# Reshaping a minibinder against a BLUF blue-light sensor

## The starting design

We began with an 89-residue minibinder that laid three helices against its target, a Roseobacteraceae protein of the BLUF family (sensors of blue light using FAD). Every binding outcome here was computed from the interface of a predicted structure, and nothing was measured.

The target sequence: MLFQTMYISRSIHPQGHLSDLEIMEIATQTNQGIGITGVLLRDKQRFLQIVEGDKAQIETLLDKIQSDQRHYDVQVLFSRKLTQRNFEDWAMAYAEIEPGVFDQFTELKFSDQLVLEDGLSRIRQHLPATQ

The starting binder: QLRPLSASELVVRLFLKAEEEIRREFRRAYYAVEREYGDRGDYAELALEILRRVFRSPRVRARASFRELVRLAERLAERNEGLAEVLRE

A model of the two together, with the target as the first chain:
């Protein structure tokens, strides 16, 4: 069963810290091994992460994410069933974004399906091209 | 104009485009820099040091995909002055 979850958290390190490379190294290796795709966005002090894949794998990943010492104040914003992946091309995409952009994504009305789908499309537009 | 990219975002973007053998060298460079400097110093300088070590590595330079990775780095250097200096060799 294909599942998608979005959460926000606060990084223990400011934007620009090299620990983001370590996070991405671990995430890409893990996600490729268990068929998870997704995106990690960050601003000065916050992470926004979307992951998609098999429901059981996503639930196991969420437990690990909530115990990860590299961030805190983890808040799940939504979880939903999917029929088709939104970020299929990436085991984990990465972008740094401005705080105003971050807030636009966290303030979406997640109960409105059209608003949610538009928001996810806009997140894709912040990602680097897949050349 | 495009916004400047941080050195950290450059490292992550280049890592994500690299083939697995080059990714291993990014990992080696990351942990070496972390061991040598810890959580001290200018984050931008440490990120550029990782890039220097990766781009100067004979293992990396021997890979067929190295030229393509360098071309991506040259495009990104328009958005980060430190990377442009690293690429001048």
């Amino acid at each position: 069963m294909l599942f998608q979850t979005m959460y926000i958290s606060r990084s223990i390190h400011p934007q620009g810290h090299l620990s983001d490379l370590e996070i991405m190294e671990i995430a890409t290796q893990t996600n490729q091994g268990i068929g998870i795709t997704g995106v990690l966005l960050r601003d000065k002090q916050r992470f926004l992460q979307i992951v998609e894949g098999d429901k059981a794998q996503i639930e196991t990943l969420l437990d690990k994410i909530q115990s990860d010492q590299r961030h805190y104040d983890v808040q799940v914003l939504f979880s939903r069933k999917l029929t088709q992946r939104n970020f299929e091309d990436w085991a984990m995409a990465y972008a740094e974004i401005e705080p105003g952009v971050f807030d636009q994504f966290t303030e979406l009305k997640f109960s409105d399906q059209l608003v949610l789908e538009d928001g996810l499309s806009r997140i894709r537009q912040h990602l680097p091209a897949t050349q | 104009q495009l916004r400047p990219l941080s050195a950290s975002e450059l490292v992550v973007r280049l890592f994500l485009k690299a083939e697995e053998e080059i990714r291993r060298e990014f990992r080696r460079a990351y942990y070496a820099v972390e061991r040598e400097y810890g959580d001290r110093g200018d984050y931008a300088e440490l990120a550029l040091e990782i890039l220097r070590r990766v781009f100067r590595s004979p293992r990396v330079r021997a890979r067929a995909s190295f030229r393509e990775l360098v071309r991506l780095a040259e495009r990104l250097a328009e958005r980060n002055e430190g990377l442009a200096e690293v690429l001048r060799e």

The binder's first helix made most of the contacts. Its Val11, Val12, Phe15 and Leu16 covered a hydrophobic patch formed by the target's Leu21, Met24 and Tyr94. Near the start of that helix, binder Arg3, Ser6 and Glu9 hydrogen-bonded to Glu96 on a target strand. The second helix ran along a target helix, with binder Arg27 forming a salt bridge to Glu25 and binder Tyr30 resting on Leu18, Leu21 and Glu22. From the third helix, Tyr43 met the target loop at Pro14, Gly16 and His17, while Ile50 touched target Leu18.

Each candidate carried two mutations, chosen by a script, and was compared with its parent, the best design up to that point.

## Val12Trp/Tyr30Thr

The predicted effect of Val12Trp/Tyr30Thr was negative. In the parent, Val12 sat among target Leu21, Met24 and Tyr94, where tryptophan may have been too bulky. Threonine, meanwhile, probably could not cover the stretch of target helix that Tyr30 had. The candidate had no reliable modelled placement, so both explanations remained inferences, and we kept the parent.

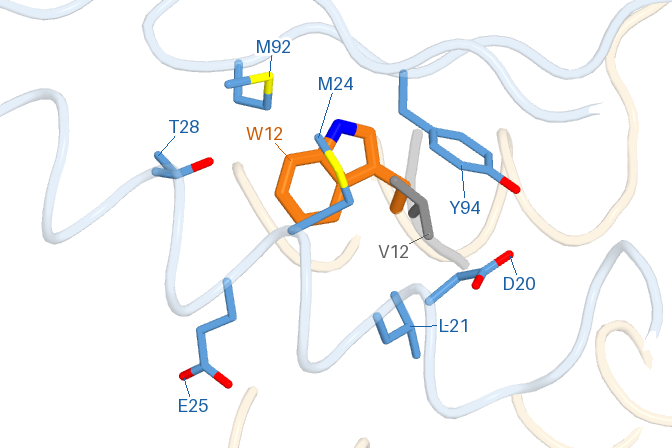
Val12Trp near target Leu21, Met24 and Tyr94, with the old side chain in gray, the new one in orange and target residues in blue. Only one of the repeated predictions is pictured each time, with dashes for its possible hydrogen bonds; the text goes by what most predictions agree on, which may be fewer bonds.

## Phe15Arg/Tyr31Met

With Phe15Arg/Tyr31Met, the candidate was expected to be a much weaker binder. The parent's Phe15 lay against target Leu21 and Glu25, whereas its Tyr31 only grazed Glu22 and Glu25. You might imagine arginine pairing with Glu25, but no dependable arrangement of the complex emerged. Trading a ring for a charge beside a leucine plausibly cost hydrophobic packing, although the two mutations could not be separated.

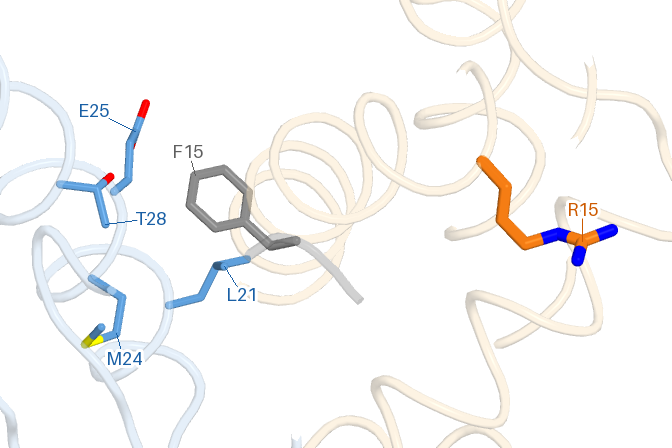
Phe15Arg, laid onto the parent's pose, beside target Leu21, Met24, Glu25 and Thr28.

## Glu9Lys/Lys17Leu

Glu9Lys/Lys17Leu had a negative predicted effect. Binder Glu9 had been close to target Glu96, so reversing its charge might have relieved a repulsion. But it had also leaned on Tyr94 and hydrogen-bonded to the Glu96 backbone. Binder Lys17 had bonded to the backbone of target Ala129, which a leucine side chain cannot do. Those bonds may have mattered, though the new pose was too uncertain to tell us.

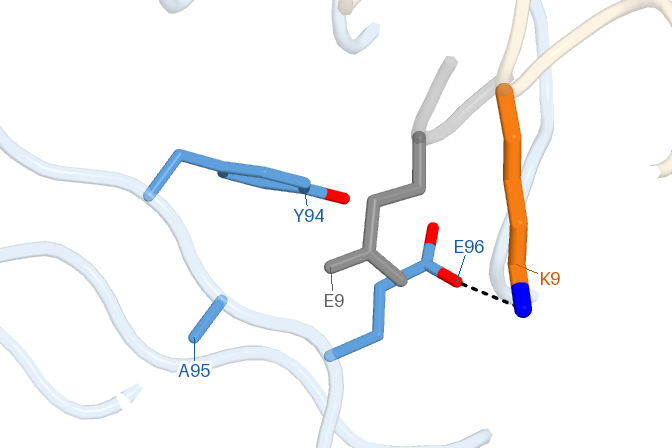
Glu9Lys beside target Tyr94, Ala95 and Glu96.

## Ser8Leu/Glu9Arg

For Ser8Leu/Glu9Arg, the predicted effect was strongly negative. The binder's small Ser8 had fitted against target Gly16, where leucine may have lacked room. Arginine at position 9, like lysine before it, came with no trustworthy pose. Offering a positive charge to target Glu96 was evidently not enough in either pairing.

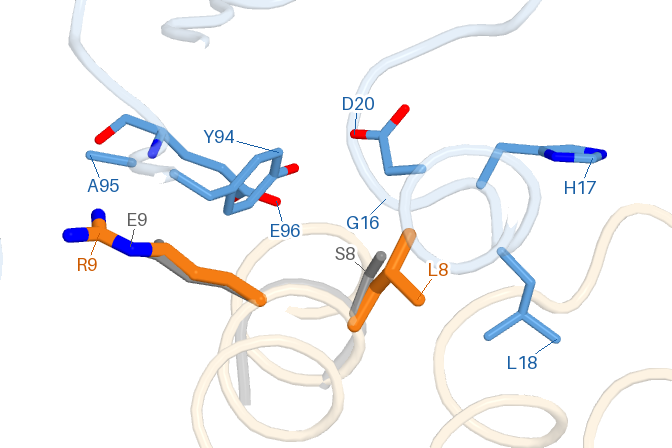
Ser8Leu/Glu9Arg, superimposed on the parent's pose, with target Gly16, His17, Tyr94 and Glu96.

## Val11Met/Phe15Arg

Next came Val11Met/Phe15Arg, expected to be a far weaker binder. Both original side chains had touched target Leu21, and the candidate could not be placed with confidence. Two large setbacks now shared Arg15, which suggested that it suited this partly hydrophobic site poorly, although the longer Met11 could also have contributed.

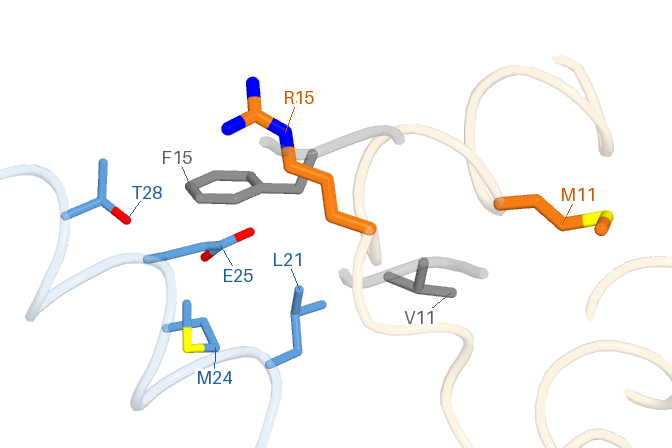
Val11Met/Phe15Arg with target Leu21, Met24, Glu25 and Thr28.

## Phe15Met/Arg27Tyr

Phe15Met/Arg27Tyr was expected to give a weaker binder. Methionine kept position 15 nonpolar but gave up the flat ring that had covered target Leu21 and Glu25. Tyrosine at position 27 removed the charge behind the salt bridge to Glu25. Either loss could have been responsible, and the modelled complex was too doubtful to distinguish them.

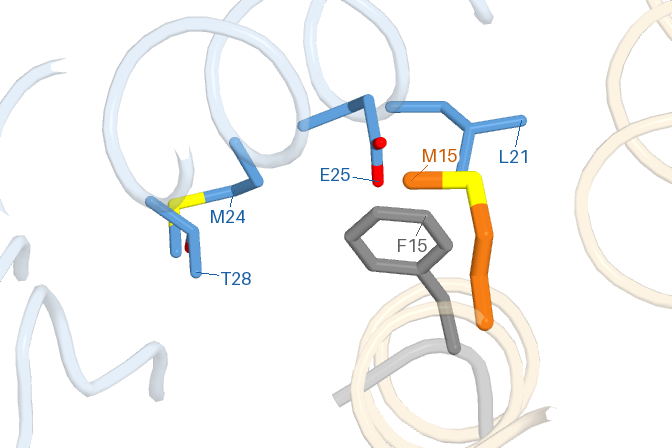
Phe15Met beside target Leu21, Met24, Glu25 and Thr28.

## Glu9Ala/Tyr43Asn

The predicted effect of Glu9Ala/Tyr43Asn was roughly neutral. Binder Ala9 only brushed target Tyr94 and Glu96. Binder Asn43 gave up the tyrosine's contacts with Pro14, Gly16 and His17 and scarcely reached target Gln15. Perhaps removing the repulsion from Glu96 offset the losses, or perhaps neither original side chain contributed much here. The starting design remained the parent.

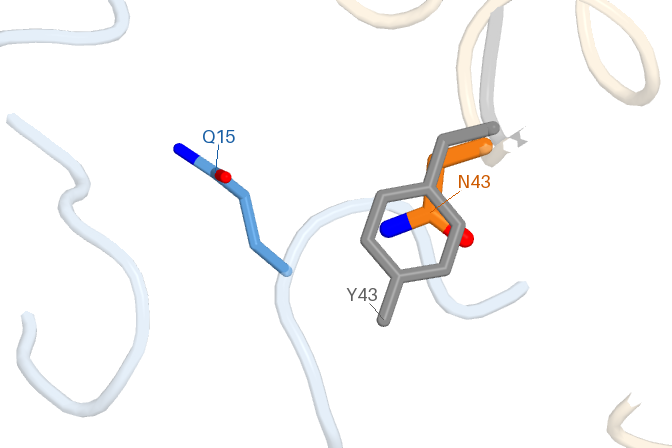
Tyr43Asn near target Gln15, with the old binder laid onto the new pose.

## Phe15Tyr/Tyr30Arg

Phe15Tyr/Tyr30Arg had a large positive predicted effect. Binder Tyr15 preserved the ring's contacts with target Leu21 and Glu25. Binder Arg30 no longer covered Leu18 as tyrosine had, but lay along Leu21, Glu22 and Glu25 and took over the Glu25 salt bridge from binder Arg27.

Why might arginine have suited this spot? Its hydrocarbon stem could rest on leucine while its charged tip met an acidic surface, all with a ring still in place at position 15. The added hydroxyl of Tyr15 may have helped too. Both mutations were carried forward in the new parent.

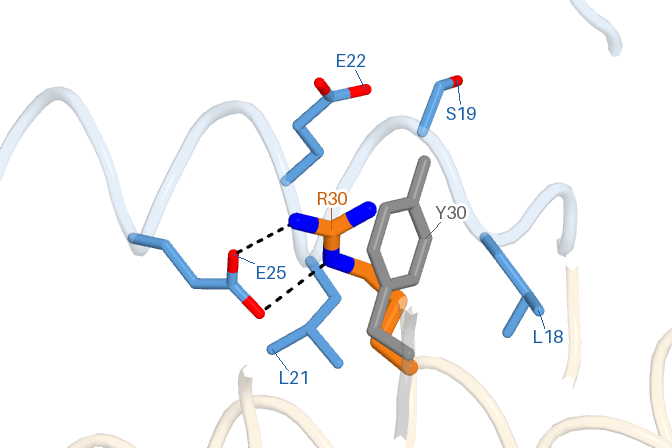
Tyr30Arg beside target Leu18, Leu21, Glu22 and Glu25.

## Arg27Lys/Arg30Asn

A much weaker binder was expected from Arg27Lys/Arg30Asn. Both binder arginines had contacted target Glu25, and the short, neutral Asn30 could not maintain the salt bridge. Lysine kept a positive charge at position 27, yet the candidate found no convincing pose. That was consistent with an important role for Arg30, and the parent stayed.

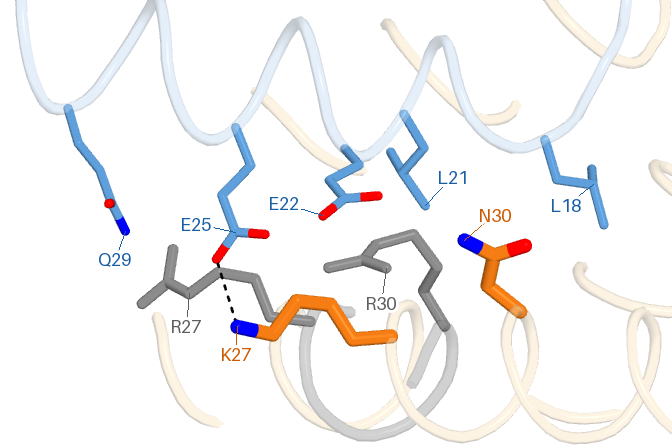
Arg27Lys/Arg30Asn with target Leu21, Glu22, Glu25 and Gln29.

## Leu2Arg/Ala47Tyr

The Leu2Arg/Ala47Tyr candidate was expected to be a stronger binder. Binder position 2 had no lasting contact before or after. At position 47, however, alanine had hardly reached target Leu18, whereas tyrosine nestled against Gly16, His17, Leu18 and Leu21 and hydrogen-bonded to the backbones of His17 and Leu21.

Elsewhere, binder Ser8 and Glu9 gained hydrogen bonds to target Glu96, while binder Val11 and Tyr43 lost touch with Leu21 and Pro14, respectively. Filling the space at position 47 seemed the likeliest reason for the gain, though it was not tested alone. This candidate became the parent.

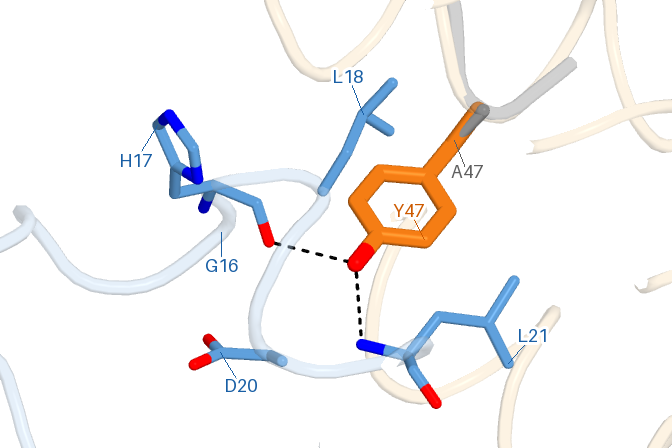
Ala47Tyr with target Gly16, His17, Leu18, Asp20 and Leu21.

## Tyr43Phe/Val60Leu

For Tyr43Phe/Val60Leu, the predicted effect was positive. Binder Phe43 held the same contacts with target Gly16 and His17, suggesting that the hydroxyl was dispensable, and position 60 stayed away from steady contact. In the first helix, Val11 regained target Leu21 and Leu16 reached target Ala93, although Glu9 lost a bond to the Glu96 backbone. The binder may have settled a little differently, but contacts at the mutated sites did not explain the gain. We carried both mutations forward.

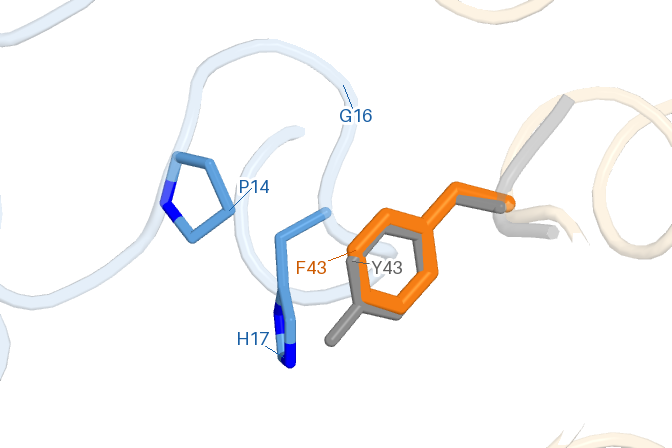
Tyr43Phe beside target Pro14, Gly16 and His17.

## Val12Met/Leu16Gln

Val12Met/Leu16Gln was expected to make a weaker binder. Met12 retained valine's contacts and added target Asp20. Gln16 exchanged leucine's packing against target Met24 and Ala93 for a hydrogen bond to Thr28. Among other adjustments, binder Tyr15 left Leu21 and picked up Thr28, and binder Ser8 lost Gly16. The new contacts probably failed to repay the disturbed hydrophobic packing, and neither mutation was kept.

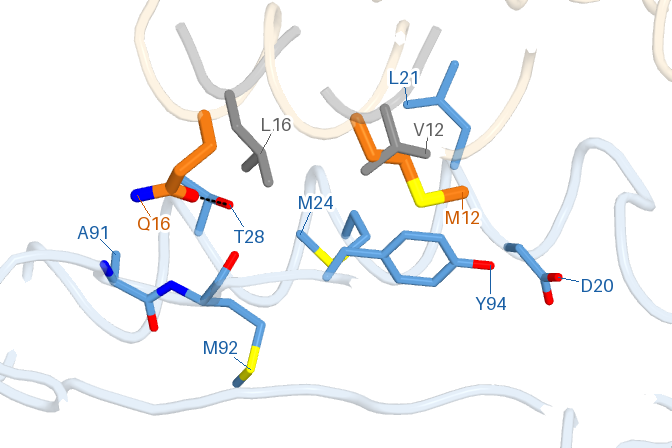
Val12Met/Leu16Gln with target Asp20, Leu21, Met24, Thr28 and Tyr94.

## Tyr15Phe/Tyr47Phe

Tyr15Phe/Tyr47Phe removed two hydroxyl groups, and its predicted effect was negative. Both binder rings kept their packing partners, but Phe47 could not make the hydrogen bonds to the backbones of target His17 and Leu21. This pointed toward the Tyr47 hydroxyl as useful, without excluding a contribution from Tyr15. Both tyrosines stayed in the parent.

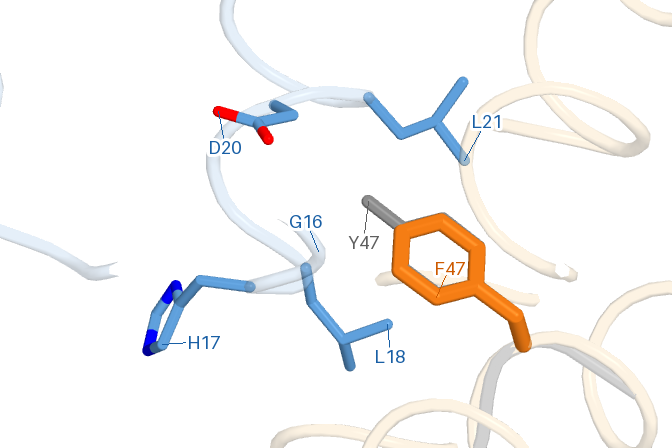
Tyr47Phe beside target Gly16, His17, Leu18 and Leu21.

## Arg27Phe/Tyr47Trp

With Arg27Phe/Tyr47Trp, a weaker binder was expected. Binder Phe27 still touched target Glu25 but offered it no complementary charge. Trp47 added contact with target Asp20 and bonded to the Gly16 backbone, in place of tyrosine's bonds to His17 and Leu21. Meanwhile, binder Ser8, Glu9 and Val11 each lost some packing, though Glu9 gained a hydrogen bond. The larger ring may have nudged the first helix aside, and the parent was retained.

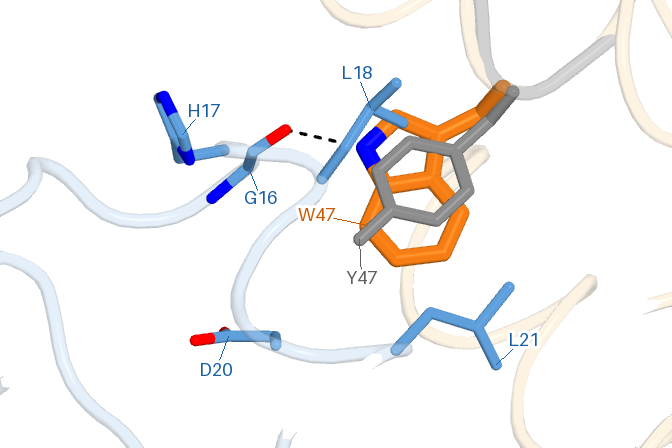
Tyr47Trp with target Gly16, His17, Leu18, Asp20 and Leu21.

## Arg23Trp/Ile50Val

The predicted effect of Arg23Trp/Ile50Val was negative. Binder Arg23 had only skimmed target Thr28 and Gln32, whereas tryptophan lay against both and against Gln29. Binder Val50 still reached target Leu18, but its surroundings changed: binder Arg30 and Val33 gained that leucine as Leu46 lost it, and Val11 left target Leu21. Covering polar residues with tryptophan may have earned little, though these mixed changes gave no clear explanation. Neither mutation went forward.

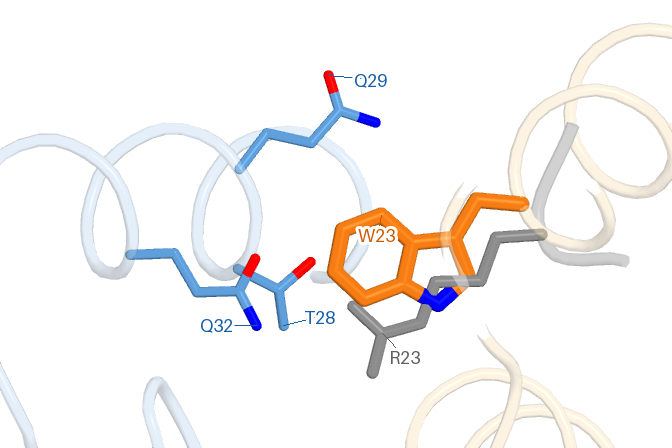
Arg23Trp beside target Thr28, Gln29 and Gln32.

## Arg30Tyr/Phe43Tyr

Arg30Tyr/Phe43Tyr restored two starting residues, with a strongly negative predicted effect. The binder shifted on the target. Its Tyr30 lay on His17 and Leu18, the salt bridge to Glu25 was gone, and its Tyr43 met Pro14 in place of Gly16 and His17. Despite new hydrogen bonds elsewhere, binder Val12 lost target Met24 and Leu16 lost Ala93. Both candidates that replaced Arg30 had now fared badly, suggesting that it helped hold the pose, although each carried another mutation. The parent stood.

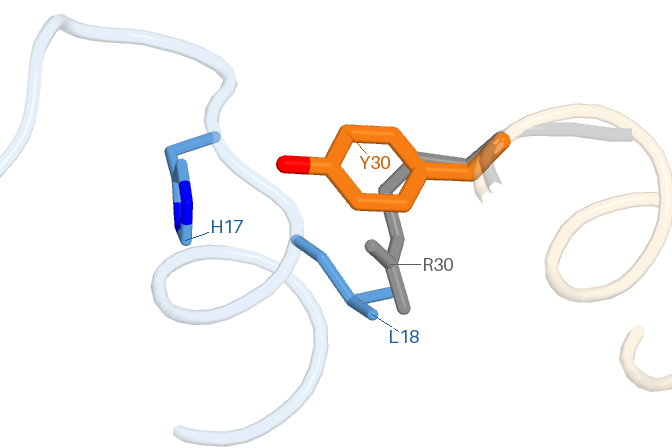
Arg30Tyr near target His17 and Leu18, with the old binder superimposed on the new pose.

## Tyr15Trp/Tyr47Phe

The Tyr15Trp/Tyr47Phe candidate was expected to be a weaker binder. Trp15 extended the ring's reach to target Met24 and Thr28, but Phe47 again lacked tyrosine's hydrogen bonds. Binder Val11, Leu16 and Arg27 also lost their respective contacts with target Leu21, Ala93 and Glu25. Tryptophan may have crowded its neighbours or simply failed to compensate for the missing bonds, and the parent was unchanged.

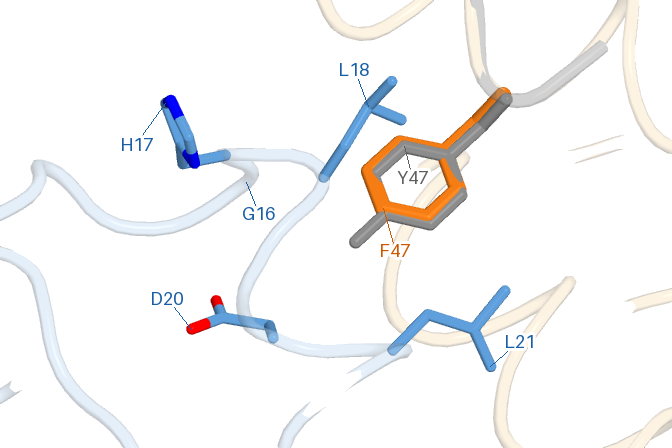
Tyr47Phe with target Gly16, His17, Leu18, Asp20 and Leu21.

## Leu2Arg/Phe15Tyr/Tyr30Arg/Tyr43Phe/Ala47Tyr/Val60Leu

These six mutations together made the best design. It had a confidently modelled interface and was expected to be a much stronger binder than the starting design.

Its sequence: QRRPLSASELVVRLYLKAEEEIRREFRRARYAVEREYGDRGDFAELYLEILRRVFRSPRLRARASFRELVRLAERLAERNEGLAEVLRE

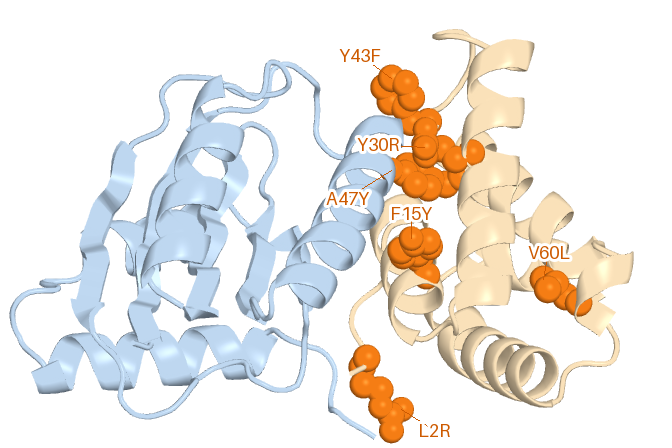
The whole final complex, with the target in pale blue, the binder in pale orange and side chains that differ from the start as orange spheres.

So what did this target want? Because mutations came in pairs, our reading of each position remained an inference. On the binder's first helix, the predictions favored nonpolar side chains of modest size, Val11, Val12 and Leu16, over the target's Leu21, Met24, Ala93 and Tyr94. Beside them, they favored a tyrosine ring at position 15 and a small Ser8, which could touch target Gly16 and bond to Glu96.

On the second helix, they favored a long, positive Arg30 paired with target Glu25, with Arg27 nearby. On the third, they favored Phe43 against target Gly16 and His17, and aliphatic Leu46 and Ile50 against Leu18. Position 47 did best with tyrosine, whose ring filled space while its hydroxyl could reach the target backbone.

The predictions disfavored candidates with arginine at binder position 15, a positive charge at 9, extra bulk at 8 or 12, glutamine at 16, or a replacement for Arg30 or Tyr47. Touching more of the target was not enough, either: tryptophans at 15, 23 and 47 each widened their own contacts, yet each belonged to a candidate that lost packing elsewhere and was expected to bind more weakly.